Q: What is the target?

A: A Calx-beta domain-containing protein from Gammaproteobacteria, possibly just one domain of it. The binder is a nanobody. All structures and binding outcomes here come from a model, and none has been measured.

Q: Here are the sequences, each numbered sequentially rather than by an antibody scheme.

Target: MSIAADQTNVDEGDTAGFTVSIDQEADEAVVVNFTYSGVAADGSDFTGVASVTIPAGSTTADLDITTINDGIYEGAESFTVSIDSVSGADATVDAANDSAAVTINDAQSAPVQARFVRR

Starting nanobody: QVQLQESGGGLVQAGGSLRLSCAASGSDISYYNMGWYRQAPGKEREFVAGIKDSGRTIYADSVKGRFTISRDNAKNTVYLQMNSLKPEDTAVYYCAVAEDPSSPRPFDSADRYDYWGQGTQVTVSS

The predicted pose of the binder on its target:
Amino acid sequence: MSIAADQTNVDEGDTAGFTVSIDQEADEAVVVNFTYSGVAADGSDFTGVASVTIPAGSTTADLDITTINDGIYEGAESFTVSIDSVSGADATVDAANDSAAVTINDAQSAPVQARFVRR
Amino acid sequence: QVQLQESGGGLVQAGGSLRLSCAASGSDISYYNMGWYRQAPGKEREFVAGIKDSGRTIYADSVKGRFTISRDNAKNTVYLQMNSLKPEDTAVYYCAVAEDPSSPRPFDSADRYDYWGQGTQVTVSS
Repeated sequence: MSIAADQTNVDEGDTAGFTVSIDQEADEAVVVNFTYSGVAADGSDFTGVASVTIPAGSTTADLDITTINDGIYEGAESFTVSIDSVSGADATVDAANDSAAVTINDAQSAPVQARFVRR
Repeated sequence: QVQLQESGGGLVQAGGSLRLSCAASGSDISYYNMGWYRQAPGKEREFVAGIKDSGRTIYADSVKGRFTISRDNAKNTVYLQMNSLKPEDTAVYYCAVAEDPSSPRPFDSADRYDYWGQGTQVTVSS
């Protein structure tokens, strides 16, 4: 079981895409659970996804991470998605490919004056 | 073994449009990852667009909003619709296929792809 980034750089506000894969089709659906690390913070710079499911008879699933394009984020920051656990089948995590990183690039130069826009 | 043939290249004025086709034979491409690359004279081959077996699409920053990759499973063909063409889009365009869905390589890495077409020339005049 492995994870790879679709692209290693995205602009803030874009989706950071990942591909989760297994070597062979499983007889049952495989649920893959993730943890997140890095300078970019879950909840502040992106919205973390707890799990994806590889359907029975498939070898891949897409993991899409929405990046946040407002608030206090300044400059380029990266985060790493790691495979935490697998359930639904006896799949072994490939330790050489159990994580993938993406850099979120800042498309803006400075924060706006009116930072309290939510009411 | 998959064989790929690109077509639809040609000469076009800046701001114009072209649609490239990549006809596949030898295997059903609906289950494969497919990509478009380009190589300008004196430059290295660079990623343009990709489509996953799931149908998810990926674009290089230089072409986002201008190019669209699509797949027609009935014709076993992948297309690249190129709009708002610029002189810097001038290159030989290559279609590529990745047969291994479990590759650990990034989708936009040329090393991921197993088979390549012969290329079709696109020339954008100013």

What is the site like?

A: It spans strands and loops, with target residues including Ser2 to Gln7, Phe18, Thr19, Ser21 to Gln24, Thr59, Thr60 and Asp62. Much of it is polar or acidic. The starting nanobody has no reliably modelled position on the target.

Q: What does R56P do in the binder's CDR2?

A: The predicted effect is negative. Proline removes a positive charge and restricts the backbone, but neither version docks convincingly, so contacts cannot explain the result.

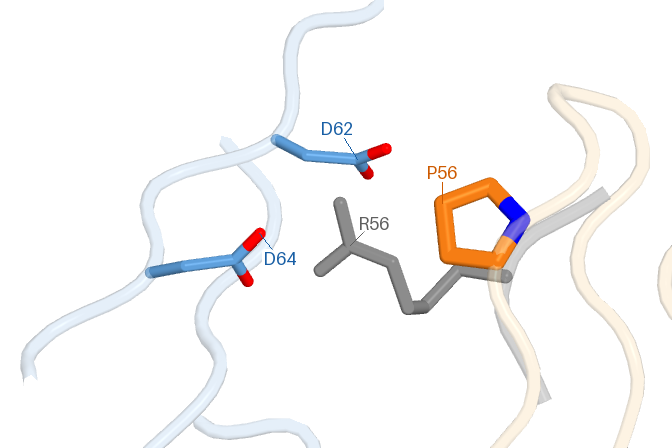
R56P near target Asp62 and Asp64, with the old side chain gray, the new one orange and target residues blue. These views use one predicted model apiece and draw its polar contacts as dashes; some don't hold up in repeat predictions, and the text doesn't count them.

Q: And S102Y+R105D+P106N in CDR3?

A: This is expected to be a weaker binder than the start. It adds a ring, reverses a charge and frees the backbone, without producing a dependable pose.

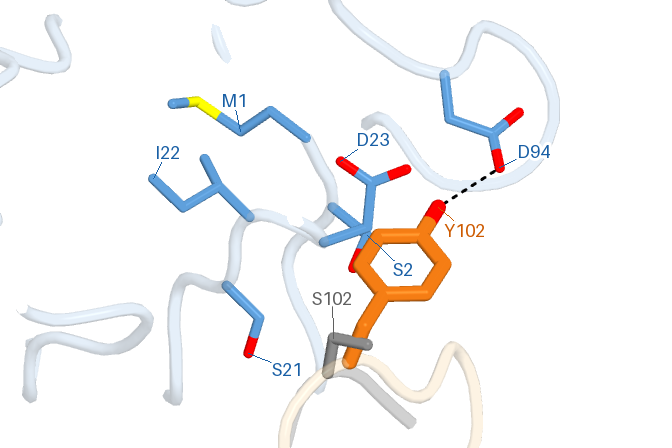
S102Y near target Ser21, Ile22 and Asp23.

Q: How about K52A+S102G+D108Y, across CDR2 and CDR3?

A: Predicted affinity falls. Two side chains shrink and an acid becomes aromatic, but placement remains too uncertain to blame any one substitution.

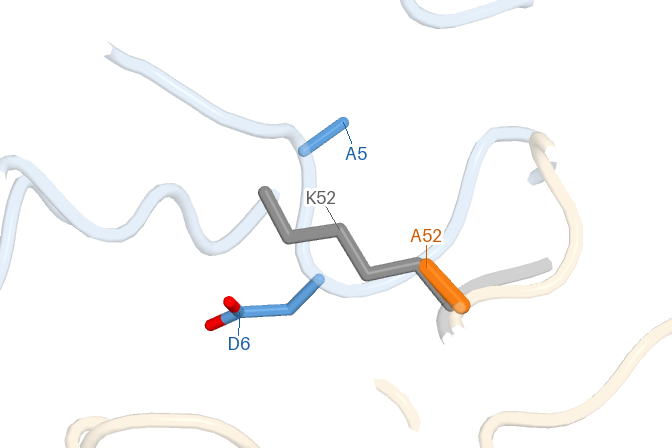
An overlay of K52A near target Ala5 and Asp6.

Q: What about D53Y+I58L+F107Q, in the same loops?

A: The set is predicted to be damaging. CDR2 gains a ring and CDR3 loses one, with no trustworthy contacts to compare.

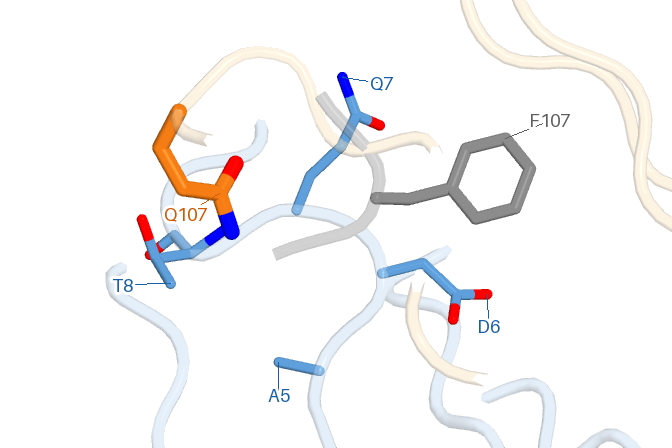
An overlay of F107Q near target Ala5 to Thr8.

Q: And S102Y+R105Y+F107E in CDR3?

A: It is predicted to bind more weakly. Extra negative charge might suit this acidic target poorly, though no settled pose supports that guess.

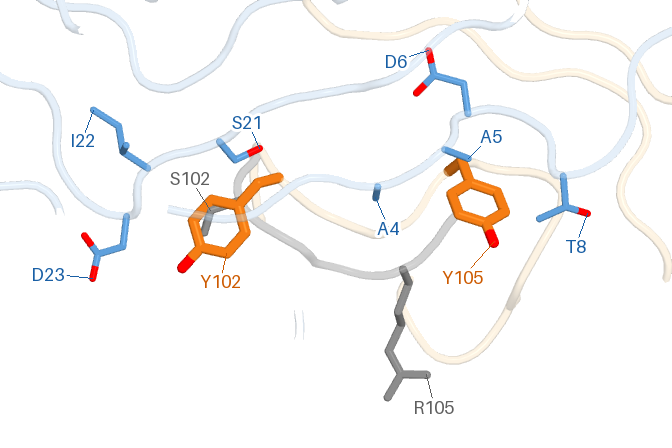
S102Y+R105Y near target Ala4 to Asp6 and Ser21 to Asp23.

Q: What does R56K+I58T do in CDR2?

A: The predicted effect is negative. Position 56 keeps its charge and 58 turns polar, but docking stays unresolved. The start remains the current lead.

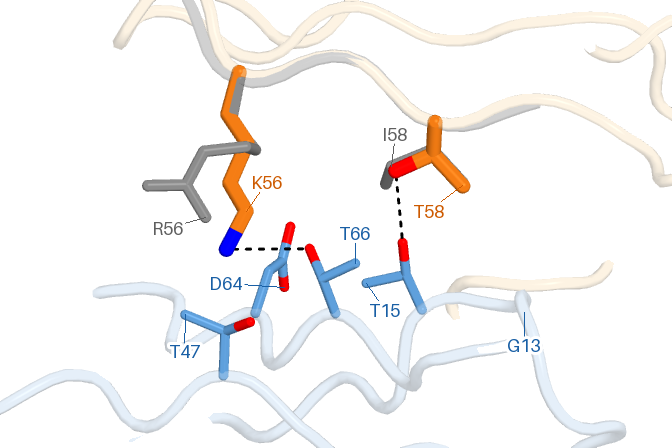
An overlay of R56K+I58T near target Thr15, Asp64 and Thr66.

Q: How does P101I+S102R fare in CDR3?

A: Predicted affinity rises, and the pair becomes the current lead. A credible pose emerges, with binder Ile101 resting against target Thr60. Binder Arg102 lies along target Ser21, Asp23 and Thr59 and hydrogen-bonds to the Asp23 backbone. Isoleucine can cover threonine's methyl group, while arginine offers reach and hydrogen-bond donors. This round cannot divide the credit.

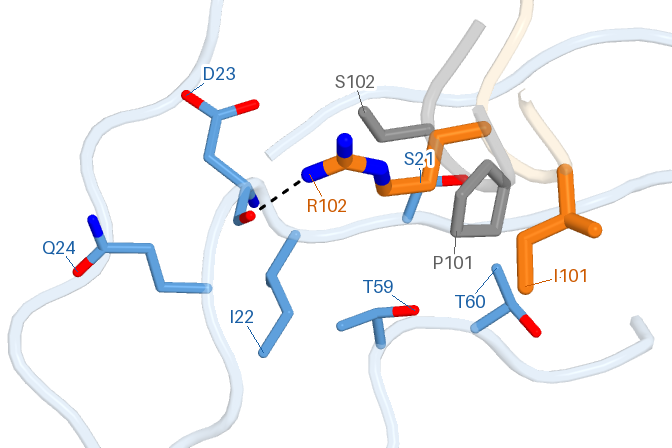
P101I+S102R near target Ser21, Asp23, Thr59 and Thr60.

Q: And P104M, in the same loop?

A: This is expected to be a stronger binder, and it is carried forward. The binder's proline only grazed target Ala4 and Asn97, whereas methionine packs against both and reaches Ser2 and Ile3. Its long, flexible, nonpolar side chain probably covers surface that proline left exposed.

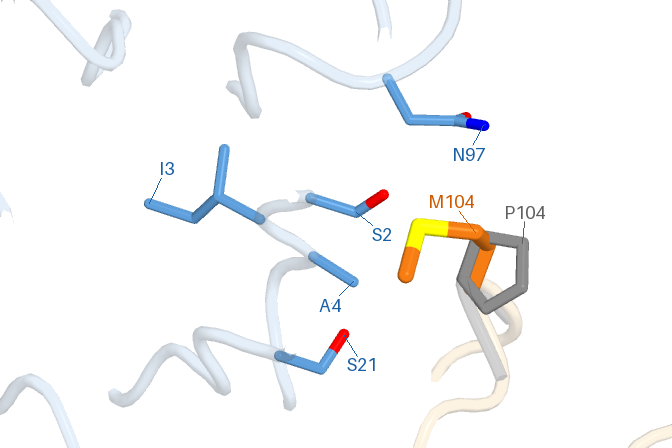
P104M near target Ser2, Ile3, Ala4 and Asn97.

Q: What about D53H+R56P+A110P, spanning CDR2 and CDR3?

A: The combination is predicted to be advantageous, and all three join the current lead. Binder His53 brushes target Thr60, as the aspartate did, and position 110 has no lasting contact either way. Binder Pro56 still sits against target Asp62 but gives up arginine's salt bridges to Asp62 and Asp64. Meanwhile, the binder's framework Lys64 gains contact with target Asp14.

Those contacts do not clearly explain the gain. Removing an acid or stiffening the loops may help, but R56P alone was unfavorable in the starting background, and nothing isolates it here.

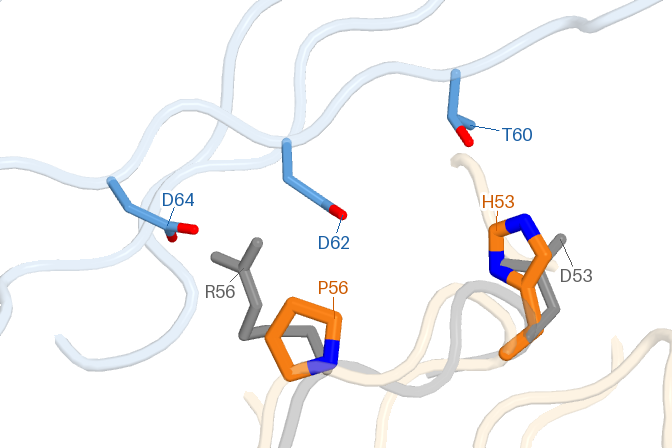
D53H and R56P near target Thr60, Asp62 and Asp64.

Q: What happens with K52L+Y59H+F107H, in those two loops?

A: Predicted affinity falls sharply, and the pose becomes unreliable. In the current lead, binder Lys52 forms salt bridges with target Asp6 and Asp62 and hydrogen bonds with Thr19 and the Phe18 backbone. Leucine can make none of these. Binder Tyr59 has a backbone hydrogen bond with target Gln7, while binder Phe107 packs against target Asp6 and bonds to it backbone to backbone. Losing the lysine is a plausible cause, but either histidine could contribute.

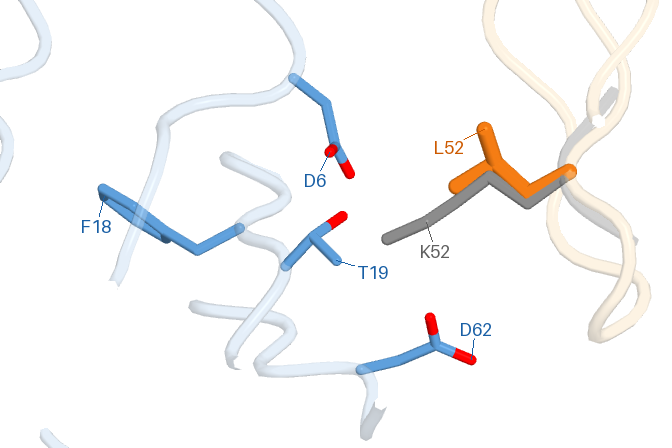
An overlay of K52L near target Asp6, Phe18, Thr19 and Asp62.

Q: And Y31I in CDR1?

A: It is predicted to be tolerated, with essentially no change, and is not kept. Neither side chain touches the target consistently, which probably explains the indifference.

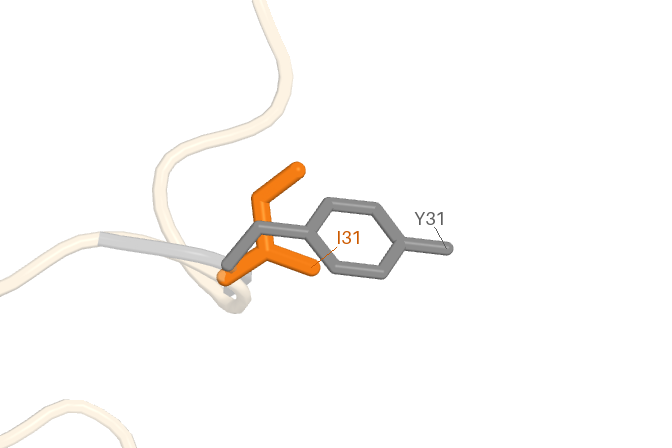
Y31I, with no target residue close enough to draw.

Q: How about I101H in CDR3?

A: The variant is predicted to bind far more weakly. Isoleucine nestled against target Thr60, but with histidine there is no dependable pose. A flat, polar ring apparently cannot replace that branched, nonpolar side chain.

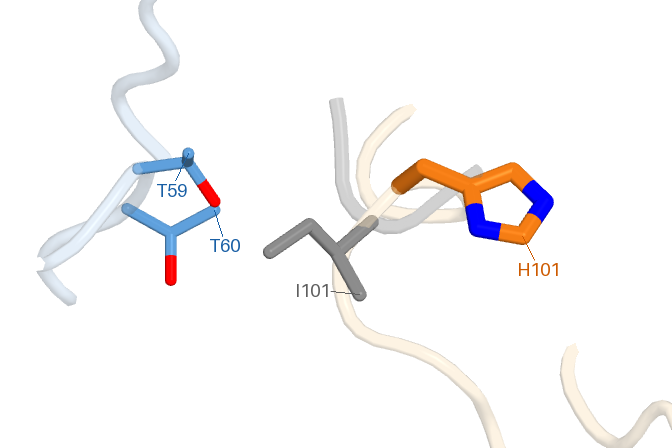
I101H near target Thr59 and Thr60.

Q: What does R102Y do in that loop?

A: The predicted effect is strongly negative, and docking becomes uncertain. Arginine lay across target Ser21, Asp23 and Thr59 and bonded to the Asp23 backbone. Tyrosine is stiffer and uncharged, so it probably cannot follow the same path or complement the nearby acid.

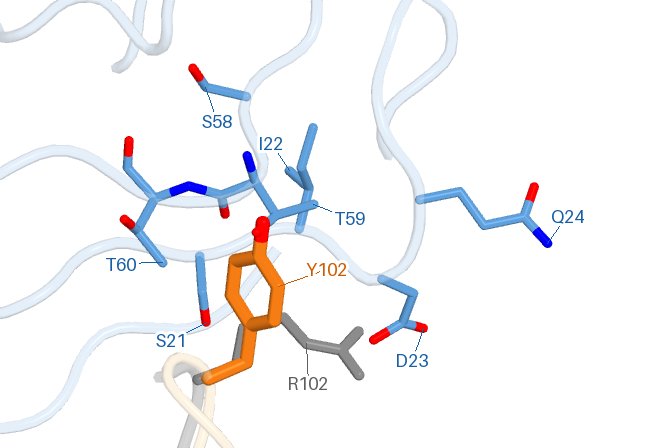
An overlay of R102Y near target Ser21, Asp23 and Thr59.

Q: And Y32I+F107Q, in CDR1 and CDR3?

A: This is expected to be a much weaker binder, with no settled pose. Binder Tyr32 has no regular target contact, though it might support the loops. Glutamine could in principle keep binder Phe107's backbone bond to target Asp6, but lacks the ring that packs there. Every variant replacing Phe107 fares worse, though always alongside other substitutions.

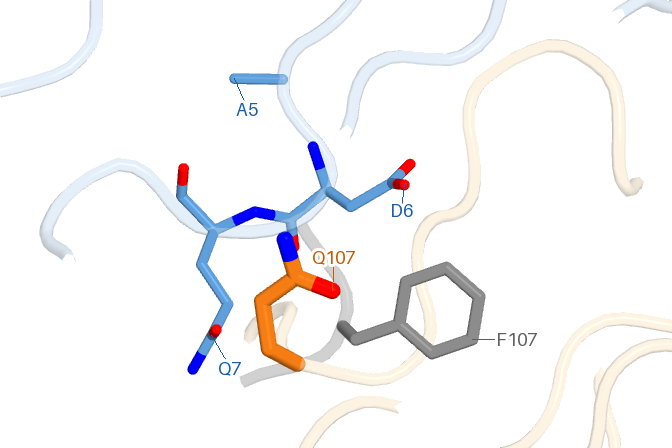
An overlay of F107Q near target Ala5, Asp6 and Gln7.

Q: What about P56L+S103H+M104Y, in CDR2 and CDR3?

A: The set is predicted to be severely damaging, leaving no credible pose. It replaces binder Pro56 against target Asp62, Ser103 at the edge of target Ala4, and Met104 on target Ser2 to Ala4 and Asn97. All three side chains grow, so crowding is possible, but the cause is not isolated.

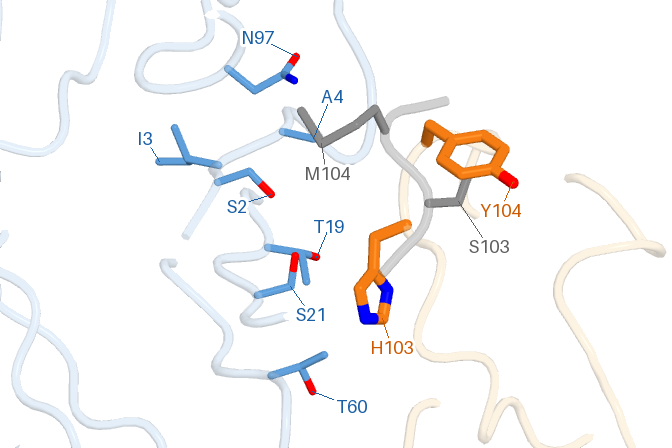
An overlay of S103H and M104Y near target Ser2, Ile3, Ala4 and Asn97.

Q: How does S54R fare in CDR2?

A: Predicted affinity falls, so it is not kept. The binder's serine hydrogen-bonded to target Asp62, whereas arginine bonds to target Ser58. Binder Lys52 gains packing on target Asp62, but binder Tyr59 loses its bond to target Gln7, and binder Arg102 leaves target Thr59. The longer side chain seems to overshoot the acid and shift the interface.

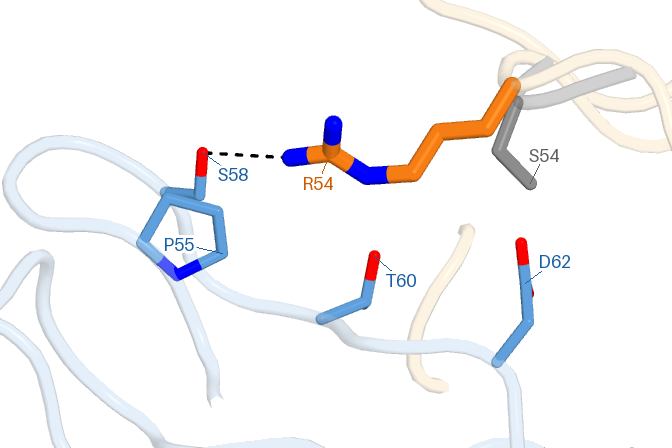
S54R near target Ser58, Thr60 and Asp62.

Q: Which design is best overall?

A: The one carrying D53H+R56P+P101I+S102R+P104M+A110P. It is predicted to bind far more tightly than the start, with moderate confidence in its interface.

Its sequence: QVQLQESGGGLVQAGGSLRLSCAASGSDISYYNMGWYRQAPGKEREFVAGIKHSGPTIYADSVKGRFTISRDNAKNTVYLQMNSLKPEDTAVYYCAVAEDIRSMRPFDSPDRYDYWGQGTQVTVSS

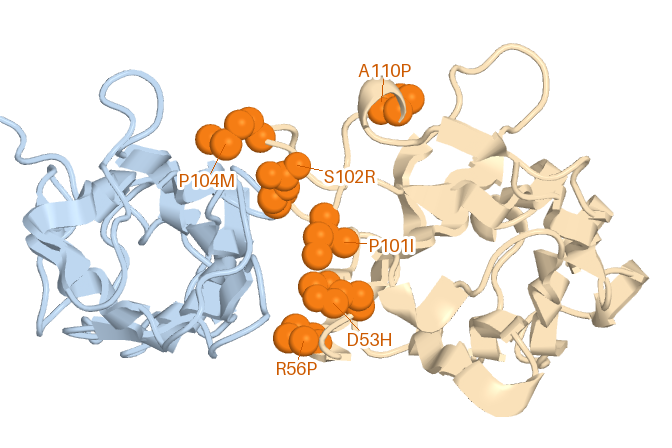
The final complex, with the target pale blue, the binder pale orange and side chains that differ from the start as orange spheres.

Q: What does this target want from a binder?

A: In CDR3, the predictions favor a branched, nonpolar side chain at 101 against target Thr60, arginine at 102 beside target Asp23, and a flexible, nonpolar one at 104 over target Ser2 to Ala4. In CDR2, they favor a small hydrogen-bond donor at 54 for target Asp62.

With less direct evidence, they support keeping binder Lys52 between target Asp6 and Asp62, Pro56 on target Asp62, Ile58, Tyr59 and Phe107 along target Asp6 and Gln7, and Lys64 in a salt bridge with target Asp14. Binder Asp61 lies near target Asp11 and Asp14, a possible repulsion that no round examines.

The predictions argue against histidine at 101, tyrosine at 102 and arginine at 54. Even on this acidic surface, positive charge appears useful only where the side chain fits.